# A nanobody against the bacterial toxin RelE

The starting nanobody meets RelE, the toxin of a bacterial addiction module, with all three CDR loops. Structures and binding outcomes alike are a model's in silico predictions, not measurements.

Target: MENYKPYFAPEFLKQTEKHQHLKKILAKKVRLLCENPYANCKSELLVGELKGLRSARVTKSFRIIFTICEECRNRKFQNLVGCSNTICKEMDLKTTIFLTFGTHDMAYSKKPSIK

Starting nanobody: EVQLQASGGGLVQAGGSLRLSCAASGRTFNILNMAWFRQAPGKEREFVTAIRWDGSDTSYTDSVKGRFTISRDNAKNTVYLEMNSLKPEDTAVYYCATSYSNPFDVLERAEEYNYWGQGTQVTVSS

Structure prediction before any mutation:
Amino acid sequence: MENYKPYFAPEFLKQTEKHQHLKKILAKKVRLLCENPYANCKSELLVGELKGLRSARVTKSFRIIFTICEECRNRKFQNLVGCSNTICKEMDLKTTIFLTFGTHDMAYSKKPSIK
Amino acid sequence: EVQLQASGGGLVQAGGSLRLSCAASGRTFNILNMAWFRQAPGKEREFVTAIRWDGSDTSYTDSVKGRFTISRDNAKNTVYLEMNSLKPEDTAVYYCATSYSNPFDVLERAEEYNYWGQGTQVTVSS
């Protein structure tokens, strides 16, 4: 299976710095989501205001909010994540875009952005 | 794909200095932790030094502390290794490597690095 390349939004990095006790499991989950972002880590499509994005489980309480460049491009979600046409054109279609990270309540409460 | 191009090796007398460069290309990634490893003939590849993508953390193997300095220029996607007070024991092929799937830590194990350059020969004569 082809690997996906990671792209880390600044908000994702900011949130992960707040939870350094989770960095080892985060590294494992990031790697798994780059191997198969559709099947691994209980990846699922979101509904409601975040419709079109995906969540993955890190622990029972913690989630990654992400998207897949090829899926985002096919469904025209670039505006939801704030990706400009220039940035979108430069990304490999097989890119997993890590948008934010947090507890279940916090991860879904903030509108994500690639910037 | 990330492509790594290491350069700057050569022959130098003991006590001398060399500067290695490793340029990374492949613009779809925004996070590249970088490391140098080396392998002498008949030995296993060993960790030398690593630097975090933002430059906020570095790690050095004990035998090079105080003599080697890693730095990076993110505008050029290049890391540098300044090697001073070189010893014959530093003779090896030096490899640069990158890890982009773990942006959180600089790691010392070769298994944690996803892409590897071809290497550059450093030979230190007595």
């Amino acid at each position: 299976m082809e690997n996906y390349k990671p792209y880390f939004a600044p908000e994702f990095l900011k949130q992960t710095e707040k939870h350094q006790h989770l960095k080892k499991i985060l590294a494992k989950k990031v790697r798994l989501l780059c191997e198969n972002p559709y099947a691994n880590c209980k990846s699922e499509l979101l509904v409601g205001e975040l419709k079109g994005l995906r969540s993955a489980r890190v622990t029972k309480s913690f989630r990654i909010i992400f998207t897949i460049c090829e899926e985002c491009r096919n469904r025209k979600f670039q505006n939801l994540v704030g990706c400009s046409n220039t940035i979108c054109k430069e990304m490999d279609l097989k890119t997993t875009i890590f948008l934010t990270f947090g507890t279940h309540d916090m991860a879904y409460s903030k509108k994500p952005s690639i910037k | 794909e990330v492509q790594l191009q290491a350069s700057g090796g050569g022959l130098v007398q003991a006590g001398g200095s060399l500067r290695l460069s490793c340029a990374a290309s492949g613009r779809t990634f925004n996070i590249l932790n970088m490391a140098w490893f080396r392998q002498a003939p008949g030995k296993e590849r060993e960790f030398v030094t690593a630097i975090r993508w933002d430059g906020s953390d570095t790690s050095y193997t004990d035998s090079v502390k105080g003599r080697f300095t890693i730095s990076r220029d993110n505008a050029k996607n290049t890391v540098y290794l300044e090697m001073n007070s070189l010893k014959p024991e530093d003779t090896a092929v030096y490899y640069c490597a990158t890890s982009y799937s773990n942006p959180f830590d600089v790691l010392e194990r070769a298994e944690e690095y996803n892409y590897w350059g071809q290497g550059t020969q450093v030979t230190v004569s007595s």

Numbering is sequential along each chain, not by an antibody scheme. CDR1 lies along the target strand from Lys5 to Phe8, while Arg52 and Trp53 of CDR2 meet the target's helical Glu17 and Leu13. CDR3 reaches from the strand to the helices, where its Phe104 packs and its Asp105 pairs with the target's Lys23. Each round changes the parent, the best design so far.

## The helical face and the strand beside it

The first round changes CDR3 asparagine 102 to glycine and is predicted to impair binding. Asn102 only grazes the target's Ala27, yet the variant has no reliable pose. The contacts do not explain this, though glycine may loosen the loop.

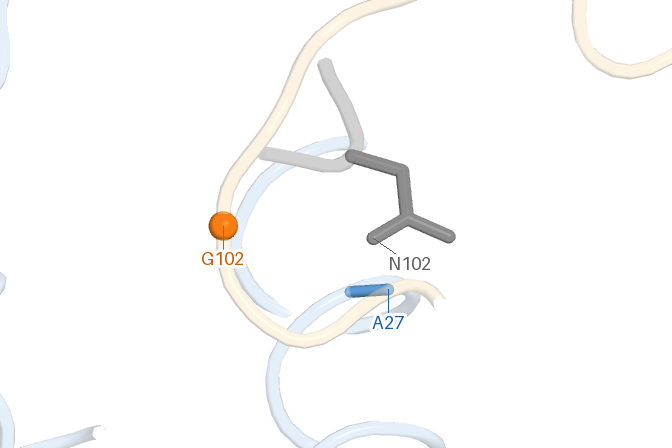
Asparagine 102 to glycine, overlaid on the parent's pose near Ala27, with the old side chain gray, the new orange and target residues blue. Only one of the repeated predictions is pictured each time, with dashes for its possible hydrogen bonds; a bond that most other predictions lack is treated as absent in the text.

Changing proline 103 to glutamine and asparagine 114 to histidine, both in CDR3, underperforms in silico. Pro103 packs against the target's Phe8 and Leu13, while Asn114 has no lasting contact. The variant cannot be placed confidently, perhaps because a flexible polar chain replaces a rigid nonpolar ring.

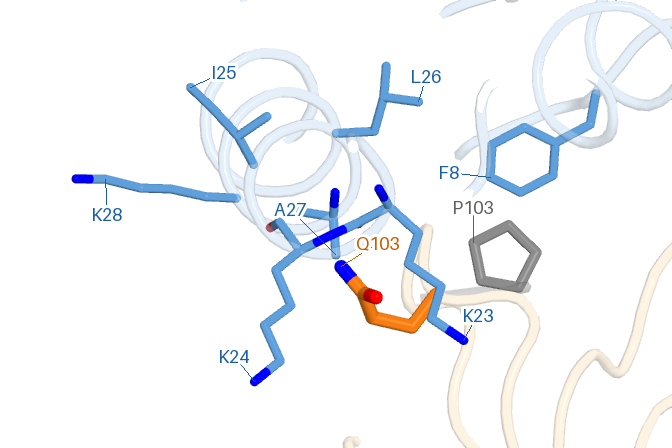
Proline 103 to glutamine, overlaid on the parent's pose near target Phe8, Lys23 and Leu26.

Next, CDR1 isoleucine 31 to arginine with CDR2 arginine 52 to leucine is predicted to impair binding. The first puts a charge against the target's nonpolar Phe8 and Leu13, and the second removes the salt bridge to Glu17. Either could account for the uncertain pose.

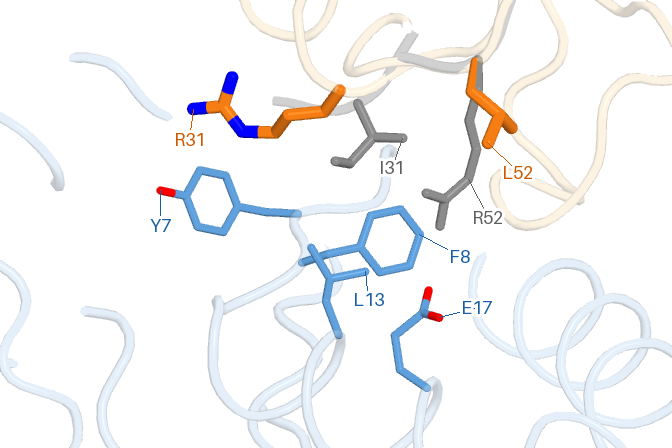
Isoleucine 31 to arginine and arginine 52 to leucine, overlaid on the parent's pose by target Phe8, Leu13 and Glu17.

CDR1 threonine 28 to arginine with CDR3 phenylalanine 104 to glutamine underperforms in silico. Thr28 merely brushes the target's Tyr7, but Phe104 nestles among Phe12, Thr16, Lys23, Leu26 and Ala27. No dependable pose emerges, and a polar amide in that largely hydrophobic pocket is the likelier cause. The starting design remains the parent.

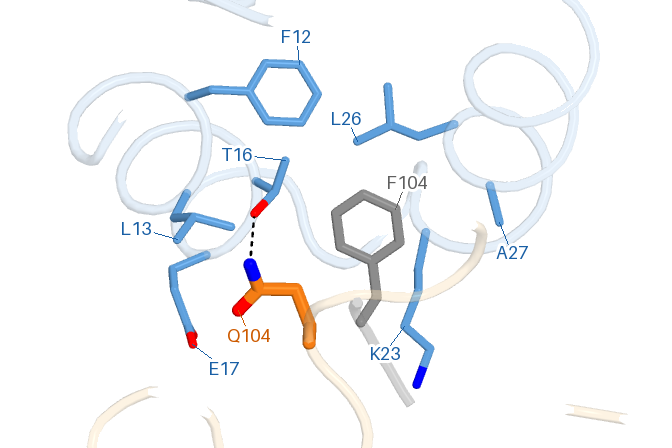
Phenylalanine 104 to glutamine among target Phe12, Thr16, Lys23, Leu26 and Ala27.

## CDR1 and CDR3 around the strand

On its own, CDR1 phenylalanine 29 to tryptophan is predicted to improve binding, and becomes the parent. The pose shifts: Phe29 lay on the target's Lys5 and Pro6, whereas the broader indole lies on Tyr7 and Glu90. The binder's Arg27 gains a salt bridge to Asp92, Leu32 reaches Phe8 and Tyr100 reaches Lys5, although Phe104 loses Phe12. The benefit may come from this reseating as much as from the ring.

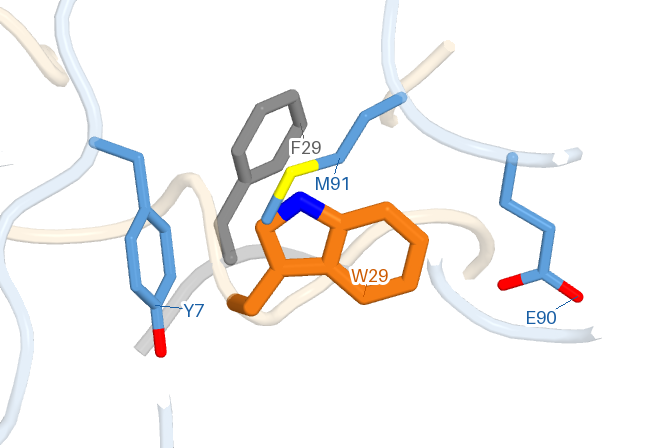
Phenylalanine 29 to tryptophan by target Tyr7, Glu90 and Met91, with the old binder overlaid on the new pose.

CDR1 arginine 27 to histidine with CDR3 proline 103 to arginine underperforms badly in silico. Arg27, though near the target's positive Lys5, pairs with Asp92 and hydrogen bonds to the Glu90 backbone. The variant has no trustworthy pose. Losing those bonds may matter, as may forcing a charge into Pro103's place against Phe8 and Leu13.

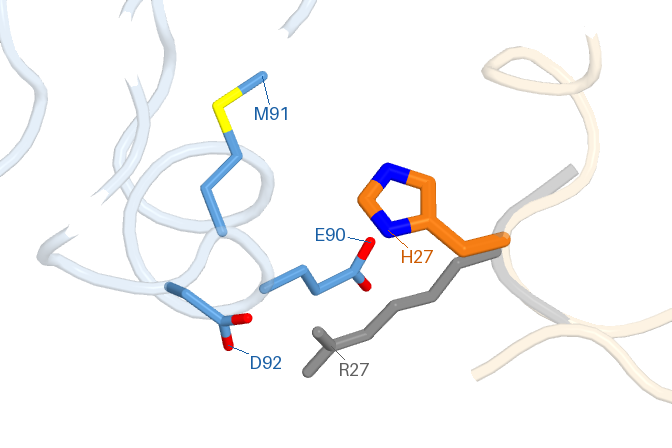
Arginine 27 to histidine, overlaid on the parent's pose beside target Glu90, Met91 and Asp92.

Arginine 27 to glutamine with CDR3 serine 101 to methionine outperforms the parent in silico, and both are kept. Gln27 gives up the arginine's bonds, so they are dispensable here, and it no longer sets a positive charge beside the target's Lys5. Ser101 hardly reaches Pro6 and Phe8, whereas the longer, nonpolar methionine packs on Pro6 and Cys34. The binder's Phe104 regains Phe12, and Trp53 slips off Glu17. Added packing and relieved repulsion could both contribute.

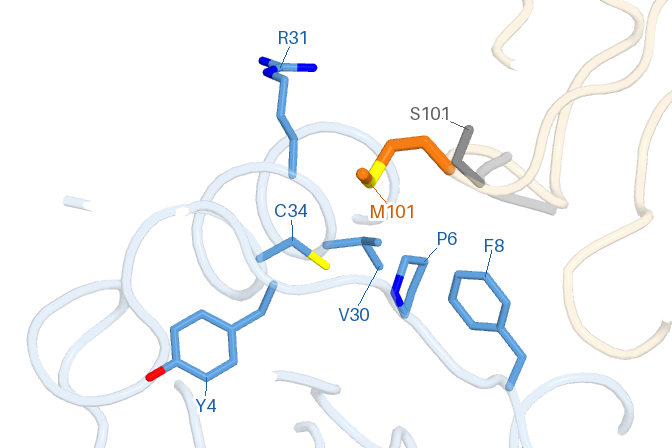
Serine 101 to methionine among target Pro6, Phe8 and Cys34.

## The charged edges and nearby CDR3 packing

CDR1 asparagine 30 to arginine with CDR3 aspartate 105 to glutamate is predicted to improve binding, and the pair carries forward. Asn30 only skims the target's Lys5 and Pro6. Arginine packs along Lys5, despite their like charges, and bridges to Asp92. The longer acid at 105 moves its salt bridge from Lys23 to Lys24, while the binder's Tyr115 loses a hydrogen bond to Lys5. Either new ion pair may supply the gain.

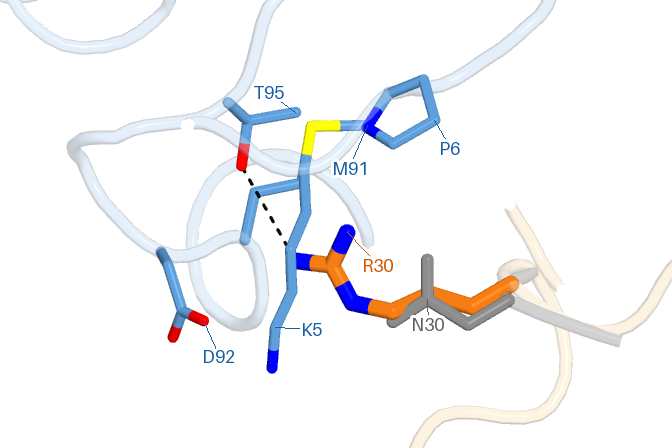
Asparagine 30 to arginine near target Lys5, Pro6 and Asp92.

With glutamate 105 to threonine and tyrosine 115 to phenylalanine, both in CDR3, the design underperforms in silico. Short, neutral threonine cannot pair with the target's Lys24, and Phe115 loses the tyrosine's faint contact with Lys5. The binder's Arg30 also parts from Asp92, so weaker charge pairing at both edges is a plausible cause.

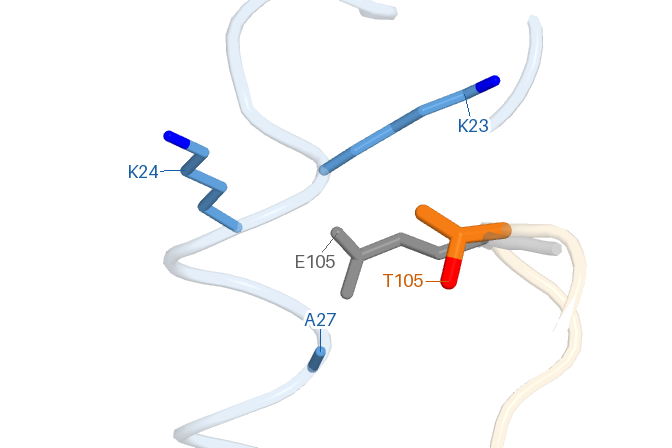
Glutamate 105 to threonine beside target Lys23, Lys24 and Ala27.

Proline 103 to methionine with glutamate 105 to leucine is predicted to impair binding severely. Met103 adds the target's Phe12 and Thr16 to the proline's contacts, and Leu105 trades the Lys24 salt bridge for packing on Lys23. Between them, Phe104 loses Phe12 and Val30, suggesting that methionine crowds its pocket. Elsewhere, the binder's Gln27 bonds to the Glu90 backbone, and its Glu1 approaches the like-charged Asp92.

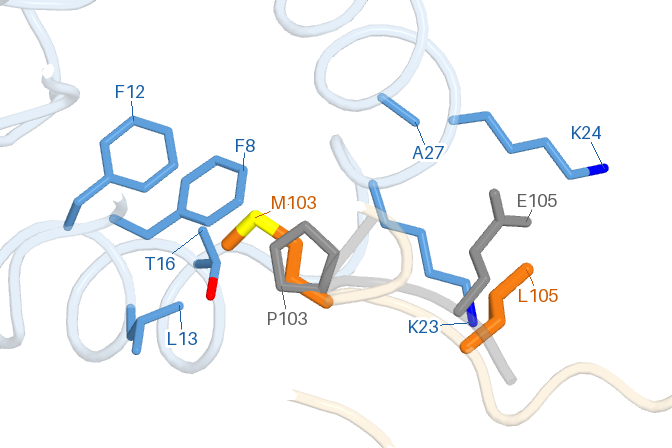
Proline 103 to methionine and glutamate 105 to leucine by target Phe8, Phe12, Thr16, Lys23 and Lys24.

Arginine 30 to isoleucine with glutamate 105 to aspartate underperforms in silico. Ile30 holds no stable contact, forfeiting the target's Lys5 and Asp92, and Asp105 returns to Lys23. The binder's framework Glu1 loses a salt bridge to Lys5. New hydrogen bonds from Gln27 and Tyr115 to that lysine apparently do not compensate, nor does Asp54 moving away from the target's Glu17. The parent stays.

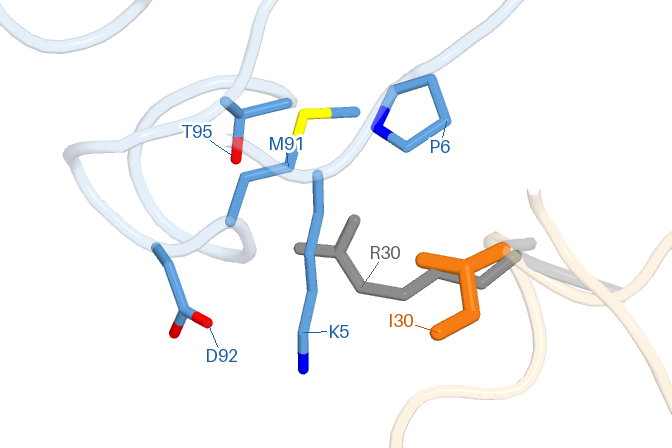
Arginine 30 to isoleucine near target Lys5 and Asp92.

## Around Phe8 and Glu17

CDR1 leucine 32 to isoleucine with CDR2 aspartate 54 to threonine outperforms the parent in silico and replaces it. Both isomers at 32 pack on the target's Phe8. Asp54 sits near the like-charged Glu17, whereas neutral threonine just brushes it, and the binder's Trp53 packs on Glu17 again. Relieved repulsion is the simpler reading, though the changes are not tested separately.

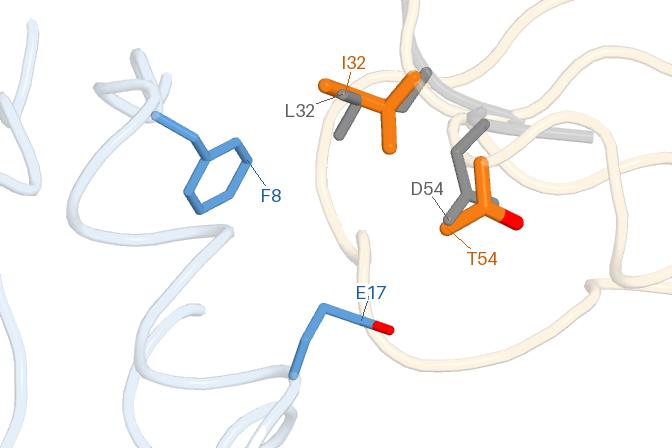
Leucine 32 to isoleucine and aspartate 54 to threonine beside target Phe8 and Glu17.

## The CDR3 aromatics

Changed alone, phenylalanine 104 to leucine is predicted to impair binding sharply. The parent's ring sits among the target's Phe12, Thr16, Lys23, Leu26, Ala27 and Val30, and the leucine variant finds no convincing pose. Hydrophobicity seems insufficient, with the pocket probably needing the ring's size and flat shape.

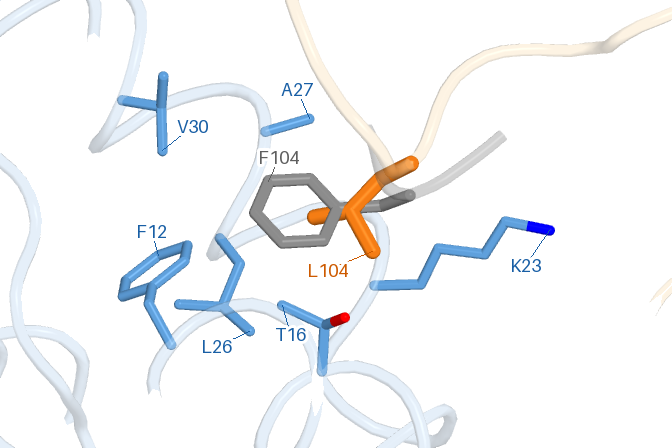
Phenylalanine 104 to leucine among target Phe12, Thr16, Leu26 and Val30.

Tyrosine 100 to methionine underperforms by a wide margin in silico. The ring packs on the target's Lys5 and Pro6, whereas methionine only glances off them and Phe8. The binder's Glu1 also loses its bridge to Lys5, and Glu105 its packing on Lys23. A broad aromatic face probably covers this strand better than a flexible chain.

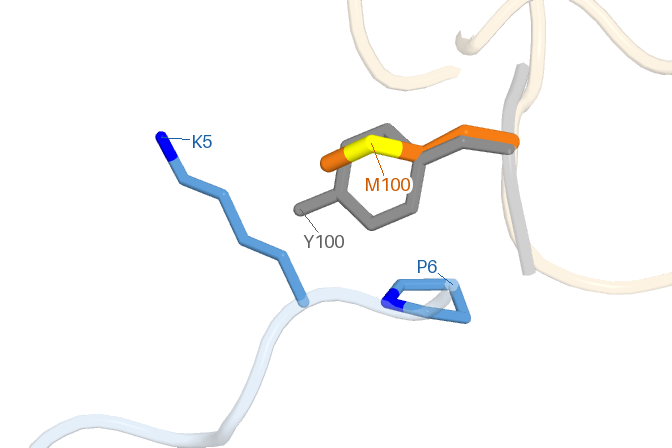
Tyrosine 100 to methionine against target Lys5 and Pro6.

Phenylalanine 104 to glutamine with glutamate 105 to arginine is predicted to impair binding greatly. The pose is uncertain, but the pair removes the ring from its pocket and puts a positive charge where glutamate met the target's Lys23 and Lys24. Both could hurt.

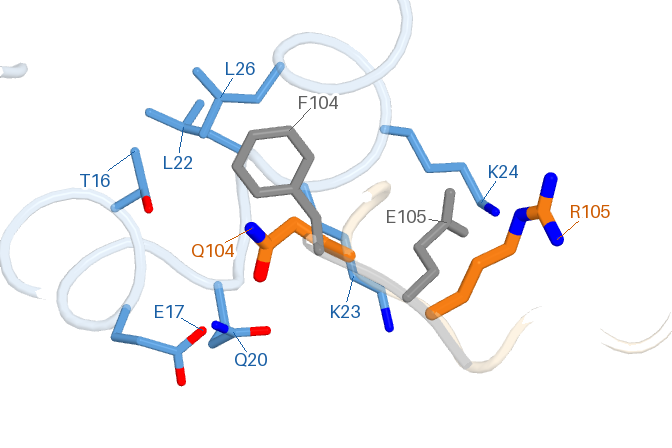
Phenylalanine 104 to glutamine and glutamate 105 to arginine, overlaid on the parent's pose near target Thr16, Lys23, Lys24 and Leu26.

## What RelE asks of a binder

The best design carries Gln27, Trp29, Arg30, Ile32, Thr54, Met101 and Glu105. It far outperforms the start in silico, with a confidently modelled interface.

Final nanobody: EVQLQASGGGLVQAGGSLRLSCAASGQTWRIINMAWFRQAPGKEREFVTAIRWTGSDTSYTDSVKGRFTISRDNAKNTVYLEMNSLKPEDTAVYYCATSYMNPFEVLERAEEYNYWGQGTQVTVSS

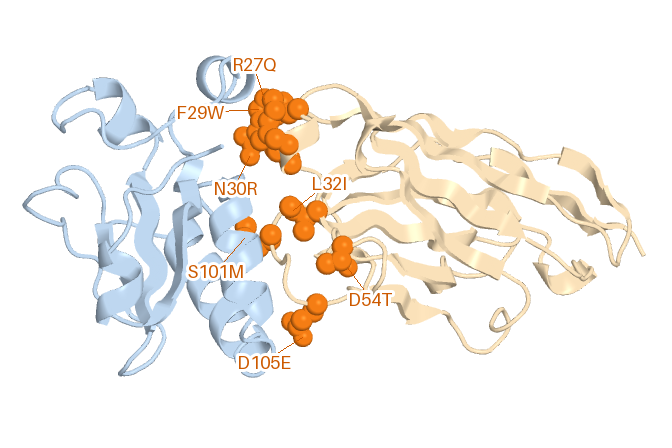
The final complex, with the target pale blue, the binder pale orange and side chains that differ from the start as orange spheres.

The predictions most clearly favor aromatics at the binder's positions 104, 100 and 29: phenylalanine in the helical pocket, tyrosine over the target's Lys5 and Pro6, and tryptophan against Tyr7, Glu90 and Met91. Mostly on the evidence of paired changes, they also favor nonpolar support, with Pro103 on the target's Phe8 and Leu13, Ile32 on Phe8 and Met101 reaching Cys34.

Around this core they favor complementary charges, pairing the binder's Arg30 with Asp92, Arg52 with Glu17, Glu105 with Lys24 and Glu1 with Lys5. They disfavor losing the rings at 100 or 104, glycine at 102 and, less certainly, replacing Pro103, removing the acid at 105 or placing an acid beside the target's Glu17.